Residue swaps on a minibinder for a Pseudomonadota toxin

The target is a toxin from Pseudomonadota, shown here as a sequence that may be one domain of the protein: MLELLVRPRARRDLKEIWRYTVQQWGAAQADQYLYDLDREIQELLKFPELGTPYEHVRAGYRRLHVKRHLVFYRRDGQRLEIVRVLHDAMDVKSHL

The binder is a 74-residue minibinder, and it starts as: MERPNLIAKKTLEKLEEHGGGKGNPSIVAYVFEDLYPSLEDALFAIIKRQANISDETARKLAKEAREEVEKEMQ

Every structure here is a computer model, and every verdict on binding comes from a predicted interface score, not from a measurement.

What happens if the small polar residue at the start of the binder's second helix becomes greasy? The swap is S26V. In the starting design, S26 makes a hydrogen bond to the target's D38 through its backbone, not its side chain. The candidate is expected to be a weaker binder, so the starting design remains the running best. The model no longer places V26 with confidence, so there are no new contacts to read. The old contact doesn't explain the drop either, since valine also has a backbone that could make that bond.

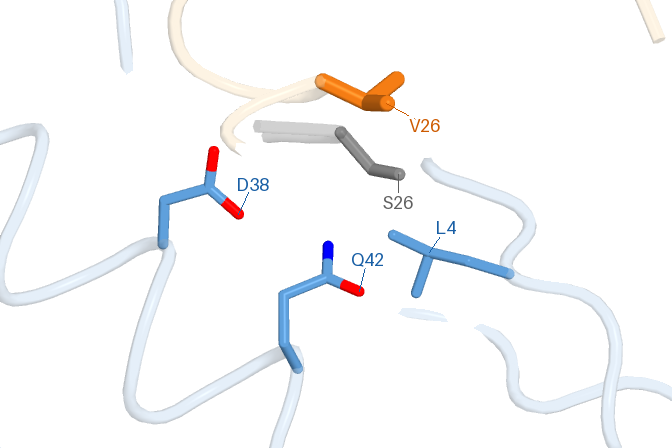
Close-up of S26V, with the old side chain in gray, the new one in orange and the target's L4, D38 and Q42 in blue. Each close-up shows one of several predicted models, with close polar atoms joined by dashes; the text goes by what most predictions agree on, which may be fewer bonds.

Can a binder residue that faces positive charge carry positive charge itself? D34, further along the second helix, forms salt bridges with the target's R11 and K15, and D34R reverses its sign. The modelled interaction gets weaker, and the starting design stays in place. R34 has no reliable position in the model. The likely reason is simple: arginine gives up the attraction to R11 and K15 and puts repulsion there instead.

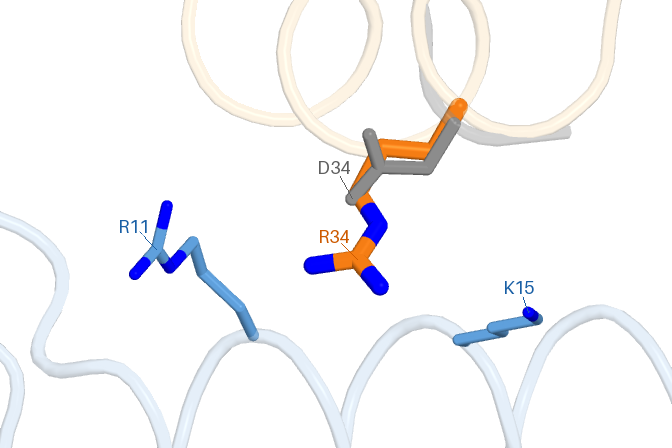
Close-up of D34R beside the target's R11 and K15.

Does an aromatic residue on the same helix matter, or would an acid do? F32 rests against the target's D31 and L34, and the swap is F32D. This candidate is predicted to bind less well than the starting design, which is kept. The pose of D32 is uncertain. Aspartate loses the greasy surface that suited L34 and brings a negative charge towards D31, which is already negative, and that probably hurts.

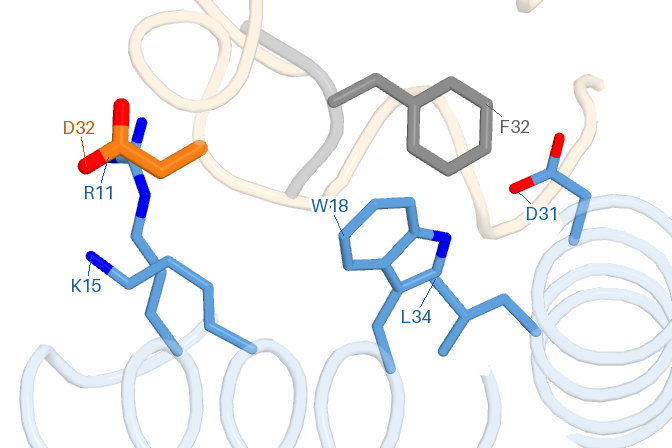
Close-up of F32D laid onto the earlier design's pose, with the target's R11, K15, W18, D31 and L34.

What if a long charged side chain goes where isoleucine sits? I27 nestles among the target's L4, L14, D38 and I41, and its backbone hydrogen-bonds to D38. The swap is I27R. Again the modelled interaction gets weaker, and the starting design is still the one to beat. No trustworthy contacts can be read for R27. Arginine could in principle pair with D38, but its charge is a poor match for the leucines and isoleucine around it, which is the likelier explanation.

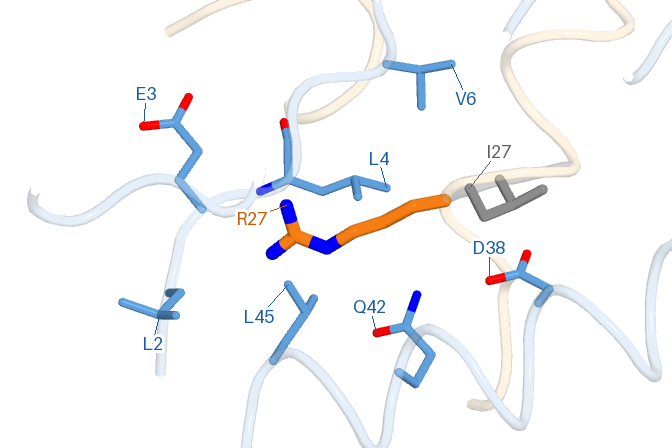
Close-up of I27R laid onto the earlier design's pose, with the target's L2, E3, L4, V6, D38, Q42 and L45.

Could a lysine work one turn along, at V31? That valine lies against the target's L14, K15 and L34, and V31K makes it longer and positive. The candidate is expected to be a weaker binder, and the starting design carries on. The model is unsure where K31 goes. A positive charge next to the target's own K15, among leucines, is a plausible cause.

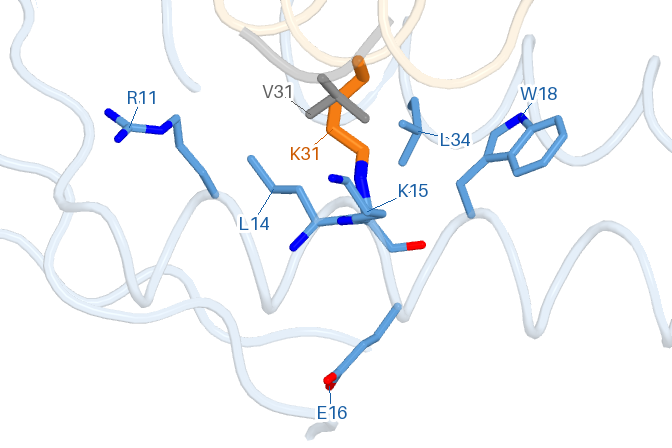
Close-up of V31K, with the target's R11, L14, K15, E16, W18 and L34.

What do three swaps do together: P25I + F32L + Q50F? P25, in the loop before the second helix, has only slight contact with the target's D38. F32 packs against D31 and L34. Q50, on the third helix, just reaches Y35. With all three in place, the modelled interaction gets stronger, and this candidate becomes the running best. F50 now lies against Y35, I25 makes light contact with Y35, D38 and Q42, and L32 has no lasting contact with the target. One aromatic ring meeting another at Y35 may help, but the three swaps were never separated, so none can claim the gain.

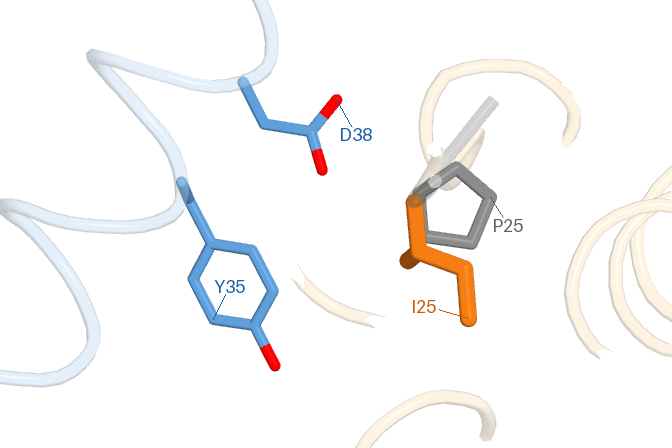
Close-up of P25I beside the target's Y35 and D38.

Does one extra carbon matter at V28? In the running best this helix residue touches the target's L34, Y35 and D38, and its backbone hydrogen-bonds to D38. The swap is V28L. The predicted gain is large, and V28L is carried forward. L28 now packs on D31 and L34, having given up its own backbone bond to D38. Elsewhere, the backbones of E2 and G23 gain hydrogen bonds to the target's E3 and Y35, and I27 reaches L34, while N24 loses a backbone bond to Q42 and R49 loses its contacts with Q32 and Y35. Leucine's longer greasy side chain probably suits L34, though so many contacts shift that it can't be the whole account.

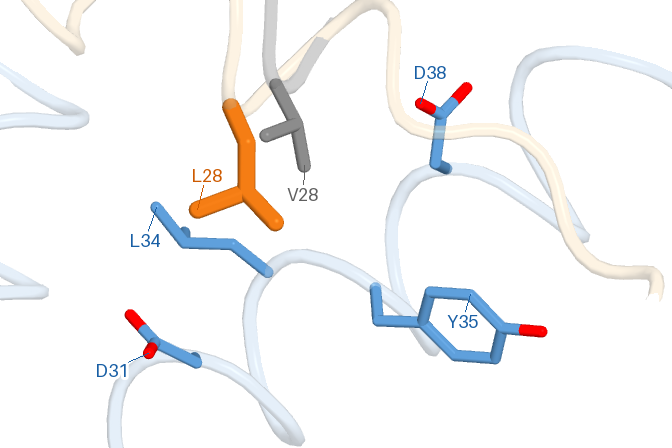
Close-up of V28L, with the target's D31, L34, Y35 and D38.

How much do E2, I25 and I27 contribute between them? E2, near the binder's start, packs on the target's L5, bonds to E3 through its backbone and forms a salt bridge with R79, despite sitting close to E3's like charge. I25 packs on Y35, and I27 on L14, L34, D38 and I41. The candidate is E2Q + I25T + I27G. It is predicted to be a far weaker binder, so the V28L design remains the running best. None of the three new residues is placed with confidence. Together they remove a charge and much greasy surface, which fits the fall without showing which loss counts most.

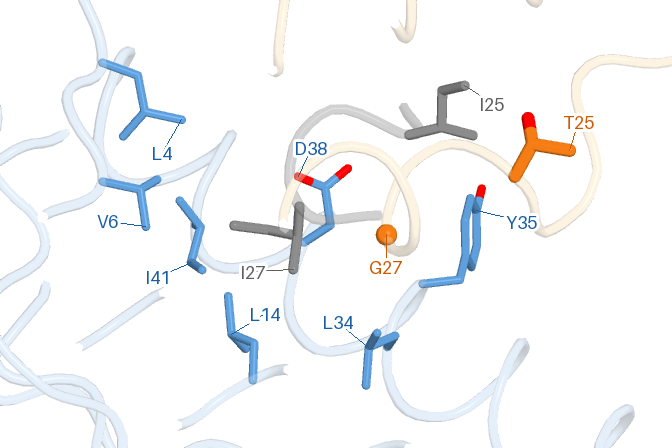
Close-up of I27G and I25T, with the target's L4, V6, L14, L34, Y35, D38 and I41.

What if only E2 changes, to histidine? E2H puts a ring in place of the acid that pairs with the target's R79 and packs on L5. The modelled interaction becomes much weaker, and the running best is unchanged. H2 keeps no lasting contact with the target. The binder's Y36 gains a hydrogen bond to D31, but I27 loses its packing on L34. Losing glutamate's full negative charge opposite R79 is a likely part of the reason.

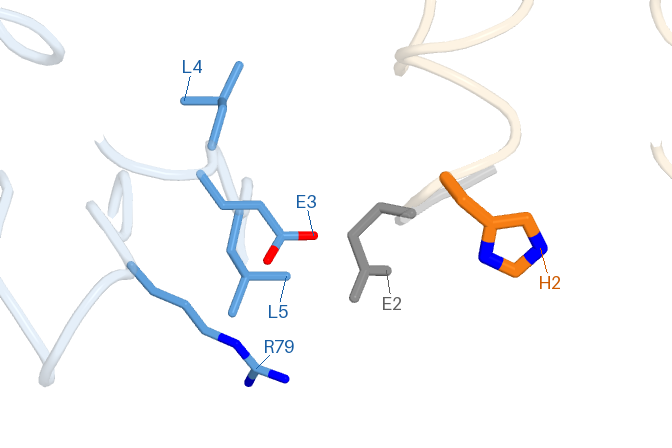
Close-up of E2H, with the target's E3, L4, L5 and R79.

Can a bulkier loop, a more polar helix and a reshaped leucine work together? The candidate is G23F + I27T + L35I. G23 hydrogen-bonds to the target's Y35 through its backbone, I27 fills the space between L14, L34, D38 and I41, and L35 packs on K15 and W18. The prediction falls steeply, and the V28L design is kept. F23 does pack on Y35, and T27 gains side-chain hydrogen bonds to D38 and Q42, but T27 loses L14 and L34, and I35 keeps only W18. New polar contacts don't seem to make up for the lost greasy ones, though the three swaps can't be told apart.

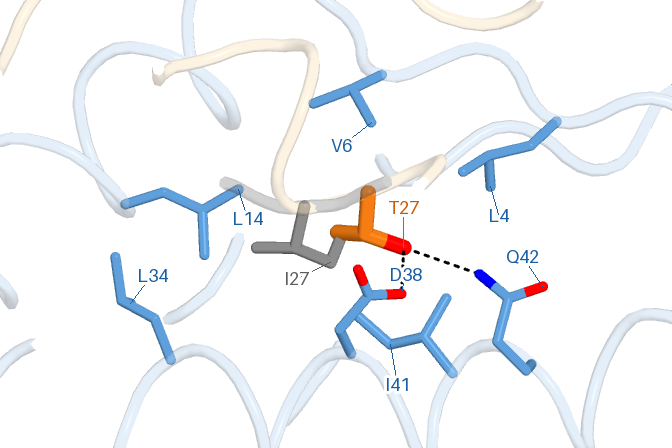
Close-up of I27T, with the target's L4, V6, L14, L34, D38, I41 and Q42.

What follows from E2I + L28N + D34A? E2 pairs with the target's R79, L28 packs on D31 and L34, and D34 forms a salt bridge with K15. This candidate is expected to bind far less well, and it is set aside. The model gives none of the new residues a dependable position. Two acids that face positive partners are gone, and a polar asparagine replaces a leucine beside L34. Any of these could be responsible.

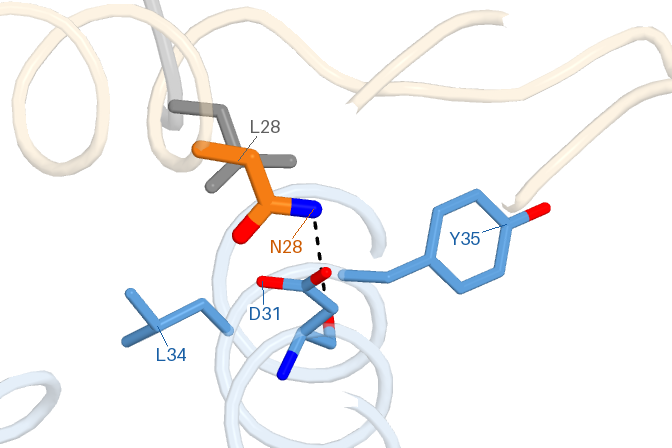
Close-up of L28N, with the target's D31, L34 and Y35.

And L35N + R49E + F50L? Here L35 packs on the target's K15 and W18, R49 on the third helix forms a salt bridge with D31 and packs on A28, and F50 packs on Y35. The modelled interaction weakens greatly, leaving the running best where it was. The new side chains can't be placed reliably. R49E sets one acid against another at D31, a plausible source of trouble, but the other two swaps may contribute as much.

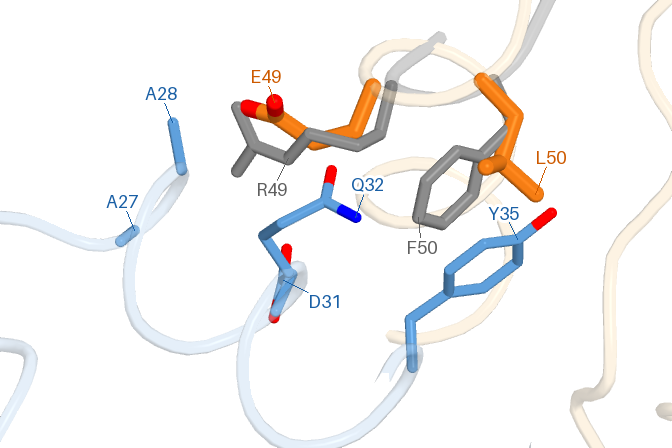
Close-up of R49E and F50L laid onto the earlier design's pose, with the target's A27, A28, D31, Q32 and Y35.

If charge is what E2 offers, would the shorter acid do as well? E2D keeps the negative charge near the target's R79 but trims the side chain by one carbon. The candidate is predicted to be a much weaker binder, and E2 stays. D2 has no steady hold on the target, and as with histidine, Y36 gains a hydrogen bond to D31 while I27 loses L34. Charge alone seems not to be enough here; aspartate's shorter reach is the probable difference.

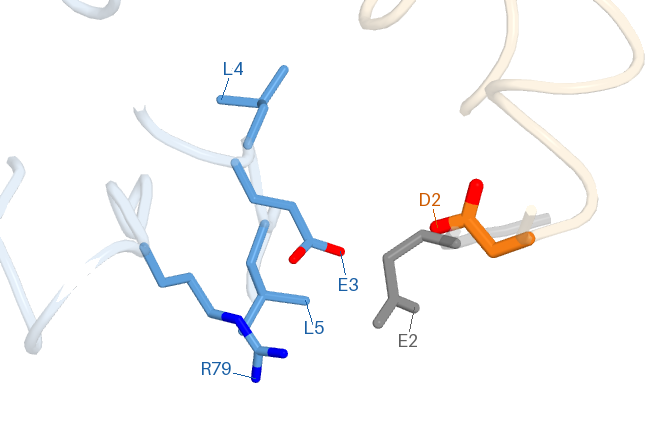
Close-up of E2D, with the target's E3, L4, L5 and R79.

Could D34 be greasy instead of charged? D34L replaces the acid that forms a salt bridge with the target's K15. The result is a far weaker predicted interaction, so D34 is retained. L34 on the binder has no confident placement. Leucine can't pair with a positive charge, which is reason enough to expect a loss.

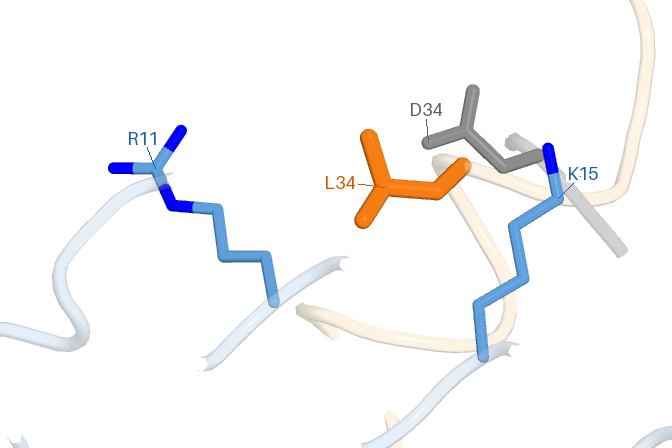
Close-up of D34L beside the target's R11 and K15.

What does a large aromatic do at G23 when nothing else changes? This loop glycine offers the target's Y35 a backbone hydrogen bond, and the swap is G23Y. The candidate is expected to be a far weaker binder, and the running best holds. Y23 packs on Y35, but the backbone bond is gone. R49 gains a hydrogen bond to Q32 and Y36 one to D31, while I27 loses L34, Y30 loses its bond to the backbone of V6, and R49 no longer packs on D31. The bulk of tyrosine probably shifts the loop enough to disturb its neighbours.

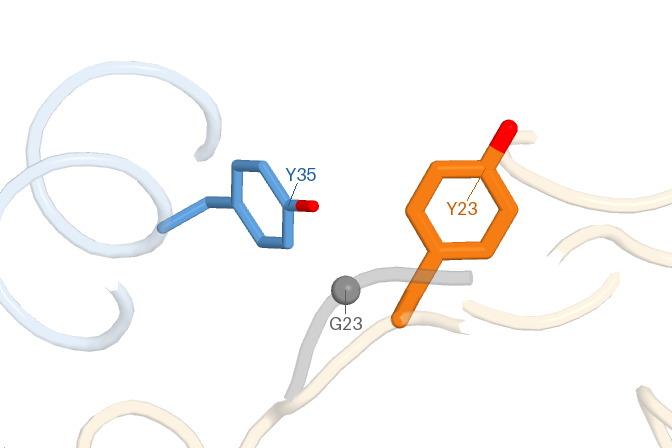
Close-up of G23Y beside the target's Y35.

Does S26V behave differently now that I25, L28, L32 and F50 surround it? S26 still bonds to the target's D38 through its backbone. This time the modelled interaction gets stronger, and S26V joins the running best. V26 keeps that backbone bond and adds packing on L4, while N5 gains a side-chain hydrogen bond to E3. A greasy side chain against L4 is a sensible reason for the gain. Why the same swap lowered the prediction in the starting design is not clear from the contacts.

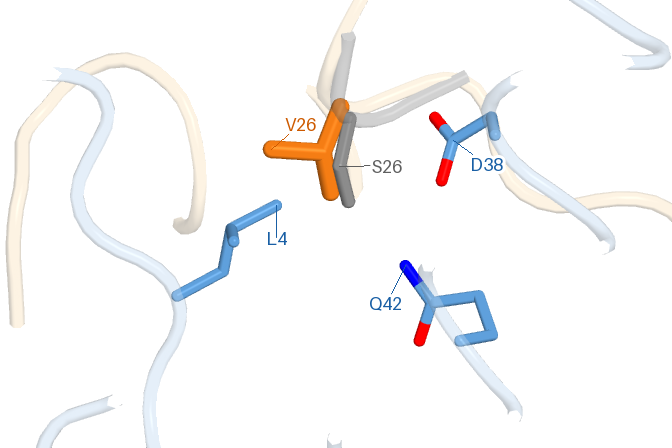
Close-up of S26V in the later design, with the target's L4, D38 and Q42.

Can a residue that never touches the target make a difference? A42, on the third helix, has no steady contact with it, and A42M makes the side chain larger. The candidate is predicted to be a stronger binder and becomes the running best. M42 doesn't touch the target either; the one recorded change is that F50 now also packs on Q32. Methionine may act indirectly, by filling space within the binder, but the contacts don't settle it.

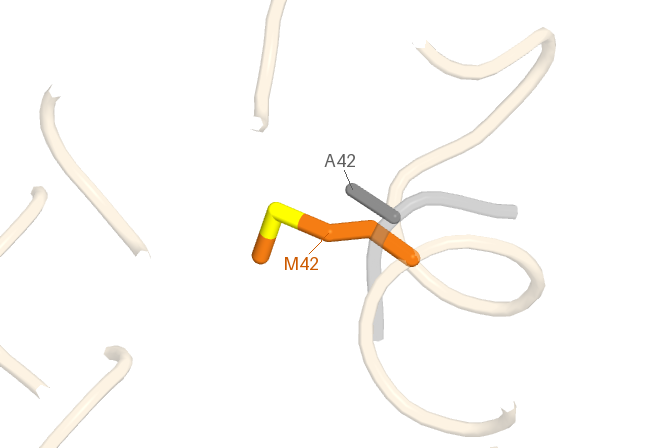
Close-up of A42M, with no target residue close enough to be drawn.

Would V31 gain from the same valine-to-leucine change that was tried at V28? V31 packs on the target's L14, K15, W18 and L34, and V31L keeps it greasy but makes it larger. The modelled interaction gets far weaker, and V31 is kept. L31 has no pose to rely on. Since the chemistry barely changes, the extra size is the likely problem in a spot that valine already fills.

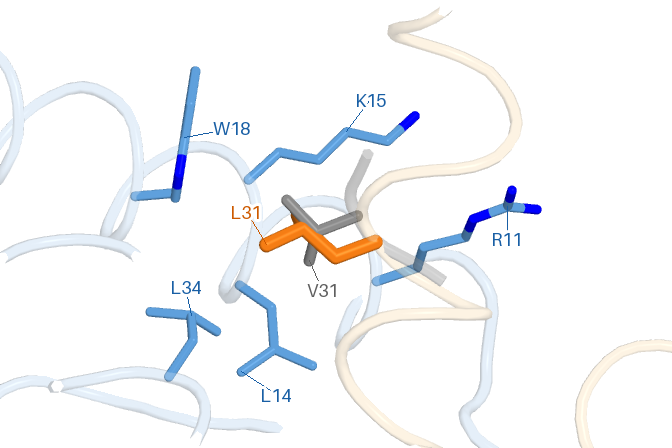
Close-up of V31L, with the target's R11, L14, K15, W18 and L34.

The overall best is therefore the A42M candidate, which carries P25I + F32L + Q50F + V28L + S26V + A42M and is expected to be a far stronger binder than the starting design: MERPNLIAKKTLEKLEEHGGGKGNIVILAYVLEDLYPSLEDMLFAIIKRFANISDETARKLAKEAREEVEKEMQ

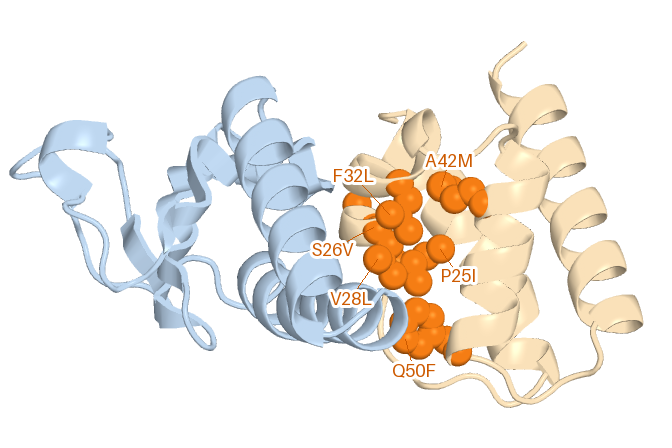
The whole final complex, with the target in pale blue, the binder in pale orange and the side chains that differ from the start as orange spheres.

What does this toxin want from a binder? The predictions favor a greasy second helix lying against the target's L4, L14, L34 and I41. I27 sits at its heart: arginine there lowers the prediction, and glycine and threonine appear only in candidates that fall far. Leucine is favored at 28, but valine at 31, where both a larger greasy residue and a lysine do worse. Valine at 26 helps only in the later design.

Charge matters at the edges. Position 34 calls for an acid facing the target's R11 and K15, since arginine and leucine both do worse there. Position 2 favors glutamate specifically, as neither histidine nor aspartate replaces it. R49 suits the target's D31, though its reversal was tried only alongside other swaps. At 23, the small glycine is favored over tyrosine, and phenylalanine does no better in company. An aromatic at 50 looks promising against Y35, with the same caution about combined swaps. The things to avoid are positive charge near R11 and K15, negative charge near D31, polar side chains among the leucines, and extra bulk where the fit is already close.